# Minibinder design review: ATP synthase epsilon chain

The target is the ATP synthase epsilon chain from Enterobacteriaceae.

Target sequence: MAMTYHLDVVSAEQQMFSGLVEKIQVTGSEGELGIYPGHAPLLTAIKPGMIRIVKQHGHEEFIYLSGGILEVQPGNVTVSGRHRNSRPGSRRSASHGSET

Starting binder: DYLLEKVKALYDSSSISDLLFRFLVDRFLKLAQEYIESEEPDQRLLRRLEIIKEFLTDYVEELEEEEDSEEVEEMASIVRAIKALFDSLRRRQ

Predicted starting complex, target first:
Amino acid sequence: MAMTYHLDVVSAEQQMFSGLVEKIQVTGSEGELGIYPGHAPLLTAIKPGMIRIVKQHGHEEFIYLSGGILEVQPGNVTVSGRHRNSRPGSRRSASHGSET
Amino acid sequence: DYLLEKVKALYDSSSISDLLFRFLVDRFLKLAQEYIESEEPDQRLLRRLEIIKEFLTDYVEELEEEEDSEEVEEMASIVRAIKALFDSLRRRQ
Repeated sequence: MAMTYHLDVVSAEQQMFSGLVEKIQVTGSEGELGIYPGHAPLLTAIKPGMIRIVKQHGHEEFIYLSGGILEVQPGNVTVSGRHRNSRPGSRRSASHGSET
Repeated sequence: DYLLEKVKALYDSSSISDLLFRFLVDRFLKLAQEYIESEEPDQRLLRRLEIIKEFLTDYVEELEEEEDSEEVEEMASIVRAIKALFDSLRRRQ
């Protein structure tokens, strides 16, 4: 019997995930951080990286954020962050790597 | 505490659609209220407020580099008020 908690992942434009999960893994400020059901309350910054979401029955989903905030509350976890890297609009459309 | 009401007034009168910004400002305001209502300075709350304030500062600075819009200007104004409120709360120890 796998315990779960509710996860929301929010970006500037949309809610990217909402549902029950068994755990998540994120890149915290001091390293990888795994959040399981019953985890103590926590609010911390996260580094750019993938959020690994493990749903019921082991199904995995991955969401990239270029940074954000992880907040753990009783029965509810929220990750809020920027979905994409900063970029200067469309100026990369014409060349390969020369405008980095 | 009057700084808290100033931040609320600026935020409530804004037309910000950025969900990330709105979510984090809402969380900041709720935690700030909780901190003010505490009879003792709660260092865990203060640290959480600091983390949100620092993220919002960096986030809006990145947006200002990408675009020059009224929405980003409103965000910047709110962040300045949030920073002033945070400094005031830290000094109440």

All structures and outcomes here are computed, not measured, and real binding may differ.

## Helix 2 at the target's A12 loop

The first step is L19S. In the binder's helix 2, L19 packs against target Q14 and forms a backbone hydrogen bond with target A12. Here's my read on L19S: probably a loss in affinity. Serine keeps the backbone bond but gives up Q14, while binder I52 picks up target I69. The small polar side chain likely covers too little of the loop.

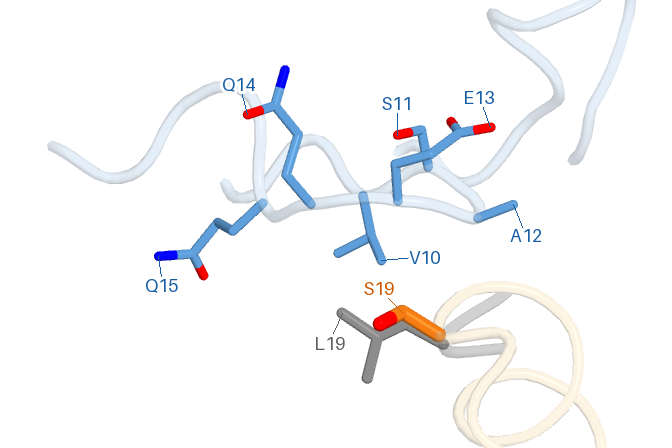
L19S beside target V10 to Q15, with the old side chain gray, the new one orange and the target's residues blue. Each close-up shows one of several predicted models, with close polar atoms joined by dashes; the discussion ignores those that don't recur across predictions.

L19I puts an isomer in place of the same leucine that touches target A12 and Q14. Engineered into the starting design, it is predicted to loosen binding. Isoleucine keeps the backbone bond and packs against target V10, A12 and Q14, so lost contacts are not the explanation. Its branch near the backbone may suit this helix position less well.

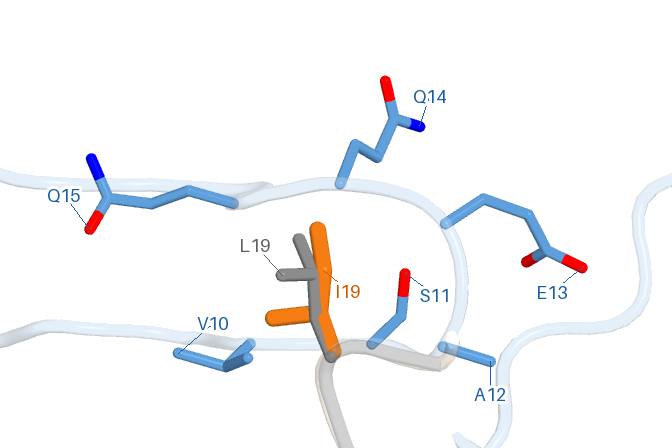
L19I shown with target residues V10 to Q15.

L19Q offers a polar amide where leucine meets target Q14. Modelled against the target, this variant shows a large loss in affinity. Only the backbone bond to A12 remains. Length alone apparently cannot substitute for leucine's nonpolar shape, and the starting design stays the current lead.

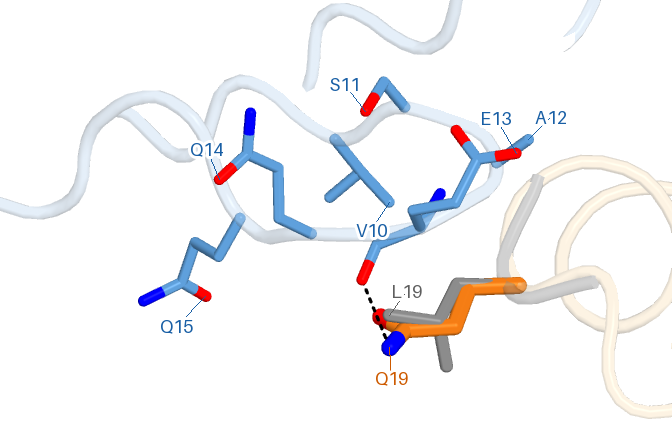
L19Q at the target's V10 to Q15 segment.

## Helices 2 and 3 over the target's strands

I51F enlarges a residue in binder helix 3 that rests on target L43, T44 and A45. My read is a probable large loss in affinity. The variant has no reliable predicted pose, so its contacts cannot be interpreted. A rigid ring may be too bulky here.

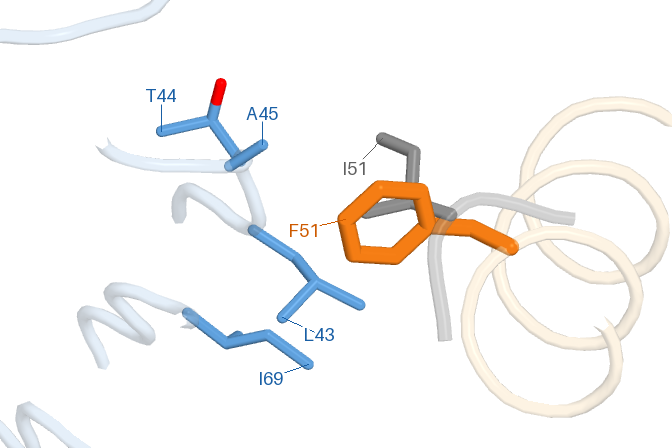
I51F with target L43, T44, A45 and I69.

L20A trims a helix 2 leucine that touches target A12, S80, G81 and R82. Built into the current lead, the replacement is expected to tighten binding. Alanine packs against target V10, S11 and S80 and makes a new backbone hydrogen bond with S11. Binder L24 also gains S80, while binder F23 loses it. The smaller side chain plausibly lets the two backbones settle closer together. L20A is carried forward as the current lead.

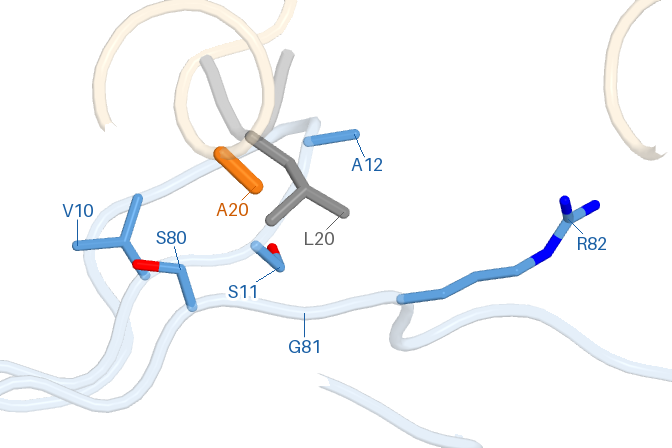
L20A among target V10 to A12 and S80 to R82.

F55Y adds a hydroxyl to the helix 3 ring lying on target G68 and I69. The computed result for this variant is no real change in affinity. Tyrosine keeps both contacts, and binder R27 gains a hydrogen bond to target Q73. The shared ring probably does the work, and the current lead keeps F55.

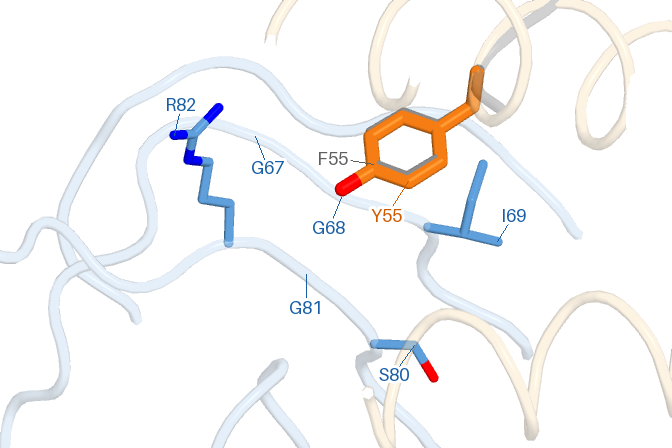
F55Y with target G67 to I69 and S80 to R82, the old binder laid onto the new pose.

Y59R replaces the helix 3 tyrosine that packs against target R82. I read it as a probable loss in affinity. Arginine still touches R82, but it likely trades a favorable meeting of ring and cation for one between like charges.

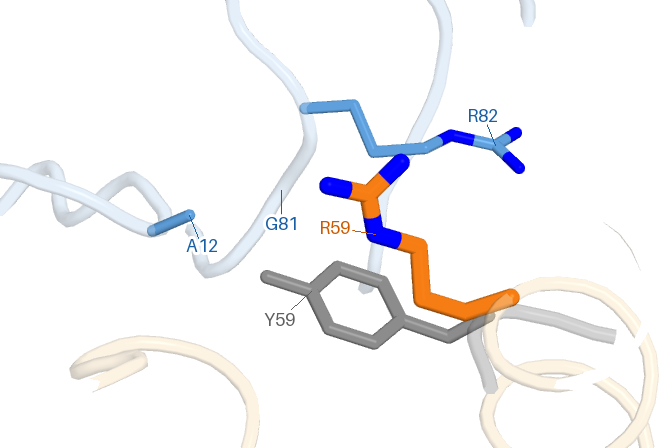
Y59R near target A12, G81 and R82.

L24Q changes a helix 2 leucine that now contacts target I69 and S80. In the current lead, this replacement is predicted to loosen binding sharply. Glutamine still touches I69 and even forms a hydrogen bond with S80. That bond probably fails to repay the cost of taking an amide out of water and placing it against a hydrophobic residue.

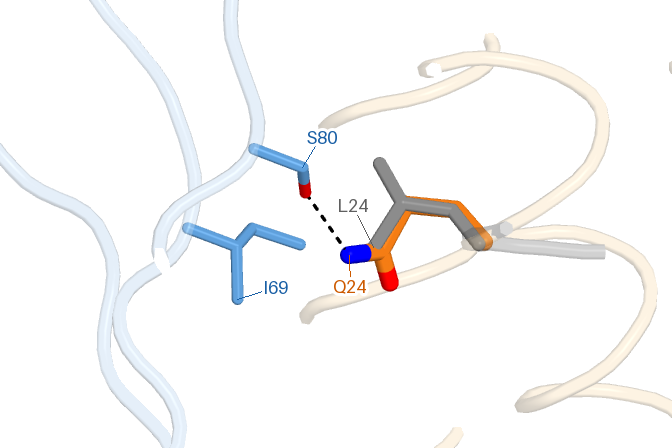
L24Q beside target I69 and S80.

F55Q swaps the ring over target G68 and I69 for a flexible polar chain. Variant F55Q, modelled against the target, shows a large loss in affinity. No dependable pose emerges. Since tyrosine is tolerated, the likely need is a broad ring to cover the flat patch at glycine and the adjoining isoleucine.

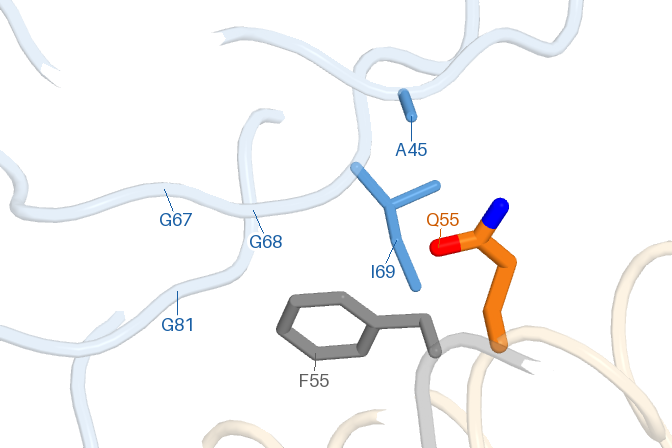
F55Q with target A45, G67 to I69 and G81.

## Around the target's R82, S80 and L43

E66A removes a helix 3 glutamate that forms a salt bridge with target R82. My read: probably no real difference in affinity. Alanine loses the bridge and only grazes target R91. The ion pair may be worth little because water competes for it and binder E62 offers another partner. The replacement is not kept.

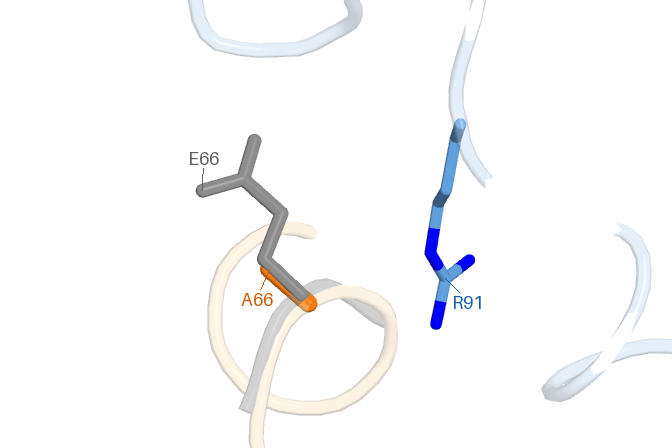
E66A and target R91, with the old binder laid onto the new pose.

A20N revisits the binder alanine that packs against target V10, S11 and S80 and bonds to the S11 backbone. Introduced into the current lead, it is expected to weaken binding greatly. Asparagine touches S11 and G81 and forms hydrogen bonds with S80 and the G81 backbone, but the V10 contact and the backbone bond to S11 disappear. Elsewhere, binder L19 gains packing on target A12 and binder F23 regains target S80. Like leucine, asparagine seems too large for the close backbone approach, and burying its amide may add a further cost.

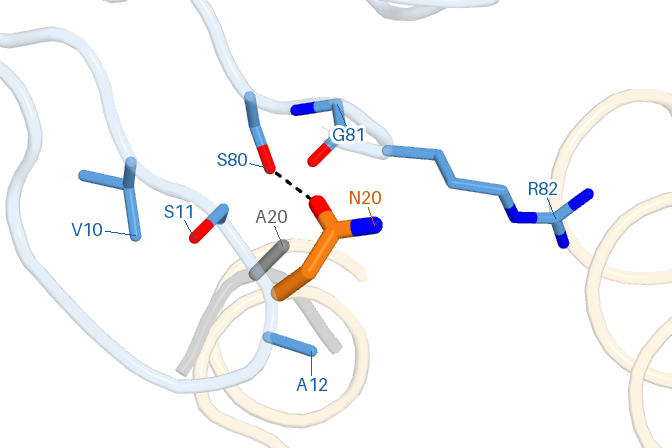
A20N among target V10 to A12 and S80 to R82.

I51W places tryptophan where the current lead's isoleucine touches target L43 and T44. The prediction for this variant is a large loss in affinity. As with phenylalanine, the pose is uncertain. The two results suggest that there is little room for an aromatic ring here.

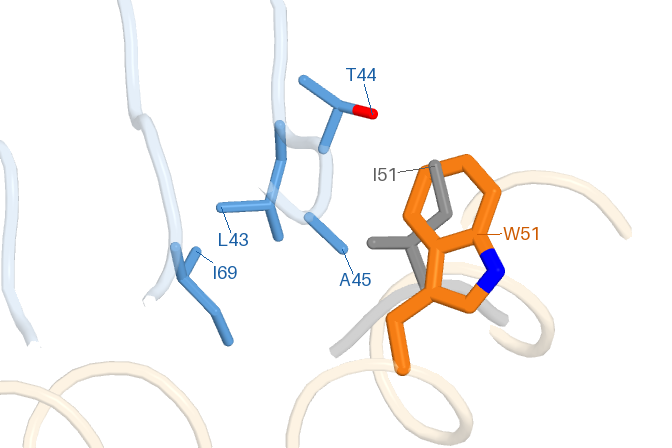
I51W with target L43, T44, A45 and I69.

L31K puts a charge on a helix 2 position that only brushes target L43. Here's my read on L31K: affinity is probably unchanged. Lysine forms a salt bridge with target E71, but a pair at the edge of the interface may gain little over staying in water. The current lead keeps L31.

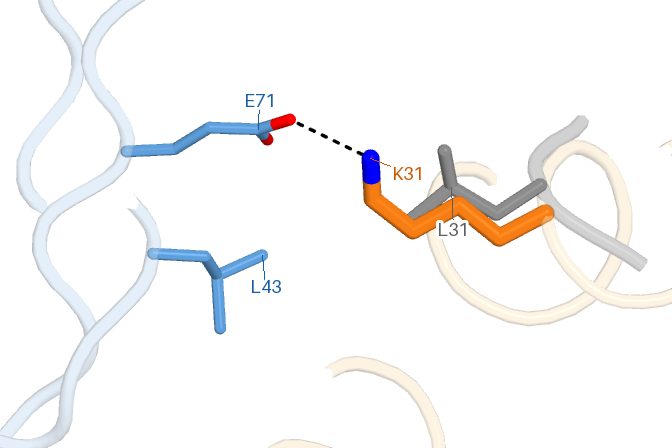
L31K with target L43 and E71.

## The start of helix 2 and the face of helix 3

D18E lengthens the binder's loop aspartate, which touches target A12 just before helix 2. In the current lead, this replacement is predicted to loosen binding severely. No trustworthy pose remains, so contacts cannot explain the result. Aspartate often caps the start of a helix, and the longer glutamate may fail to hold that geometry.

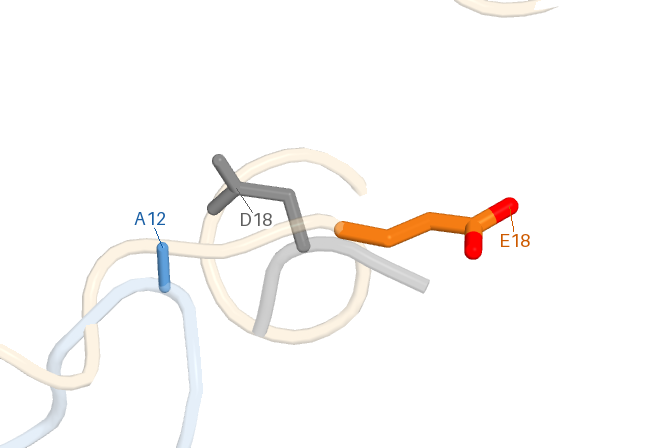
D18E beside target A12, with the variant laid onto the earlier design's pose.

E62I makes a hydrophobic replacement at the other helix 3 glutamate paired with target R82. Modelled against the target, the variant leaves affinity about the same. Isoleucine makes only marginal contact with R82. Either bridge thus seems dispensable alone, though no step removes both. E62 stays.

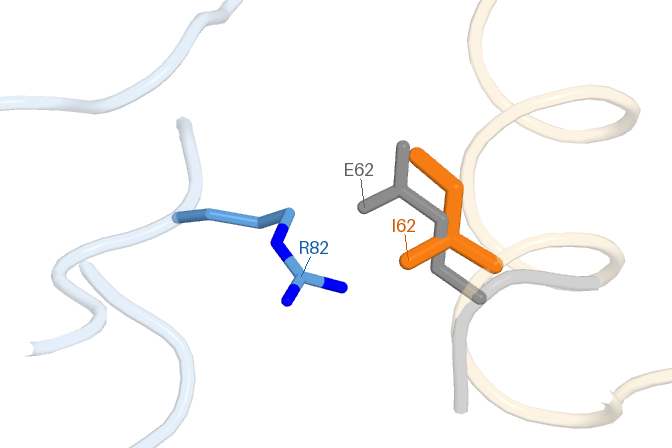
E62I next to target R82.

I52W enlarges another helix 3 isoleucine resting on target L43. My read is that affinity probably falls steeply. The complex cannot be placed with confidence. As at binder position 51, crowding by a large ring is a plausible cause.

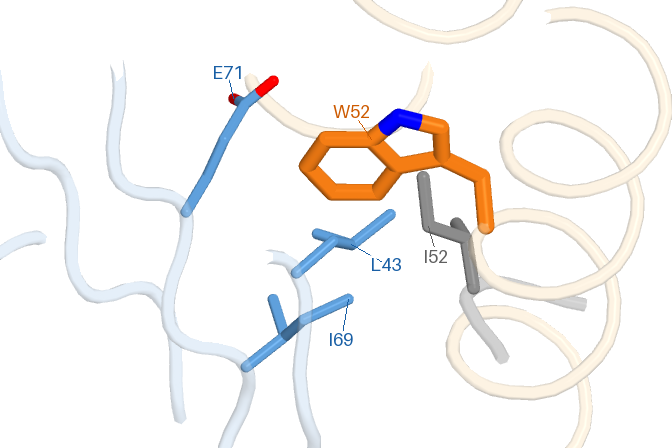
I52W with target L43, I69 and E71.

## Helix 2 along the target's Q14 and T78

L19A shortens the binder leucine that packs against target Q14 and bonds to the A12 backbone. Engineered into the current lead, it is expected to loosen binding greatly. The backbone bond survives, but the Q14 contact does not. With serine, glutamine and isoleucine also falling short, the site appears to favor leucine's particular reach and shape. The trimming that helps at position 20 does not transfer to its neighbor.

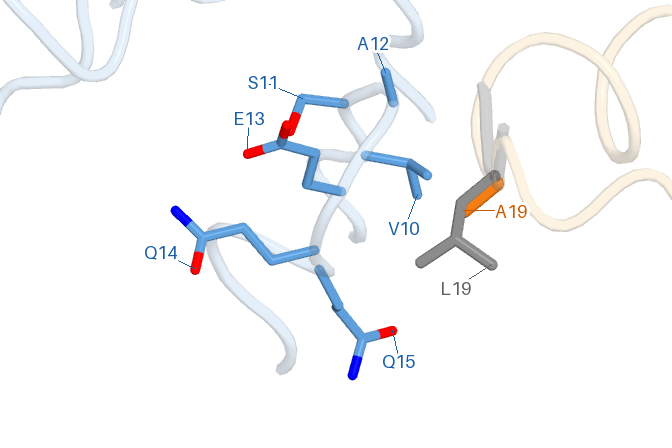
L19A beside target V10 to Q15.

F23H puts a smaller, polar ring in place of the helix 2 phenylalanine touching target T78. Variant F23H, modelled against the target, shows a gain in affinity. Histidine also packs against T78, so the contacts do not explain the improvement. A more polar ring may simply suit the threonine's surroundings better. F23H is carried forward.

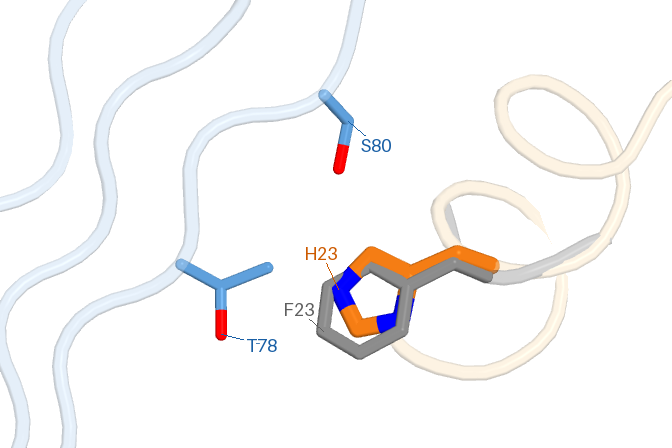
F23H with target T78 and S80.

## What the target wants from a binder

The best design is L20A/F23H, which has a confidently modelled interface and is predicted to bind more tightly than the start.

Final binder: DYLLEKVKALYDSSSISDLAFRHLVDRFLKLAQEYIESEEPDQRLLRRLEIIKEFLTDYVEELEEEEDSEEVEEMASIVRAIKALFDSLRRRQ

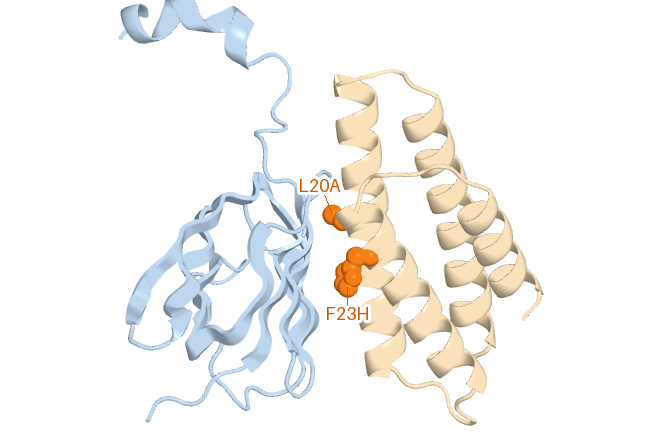
The final complex, with the target pale blue, the binder pale orange and the side chains that differ from the start as orange spheres.

At the target's S11 to Q14 loop, the predictions favor aspartate at binder position 18, leucine at 19 and alanine at 20. This arrangement allows backbone hydrogen bonds to both target S11 and A12. Further along helix 2, they favor histidine at 23 against target T78 and hydrophobic leucine at 24 against target I69 and S80.

On binder helix 3, they favor isoleucine over bulky rings at 51 and 52 against target L43, phenylalanine or tyrosine at 55 over target G68 and I69, and tyrosine over arginine at 59 beside target R82.

Salt bridges appear more negotiable. Removing the one from binder E62 or E66, or adding one at binder 31, makes little predicted difference. Binder R27, paired with target E71, and binder R48, on target L43, remain untested.

The predictions argue against lengthening binder D18, replacing L19, enlarging A20, putting large rings at 51 or 52, or placing glutamine at 24 or 55. On this surface, they favor a close fit over extra side-chain hydrogen bonds.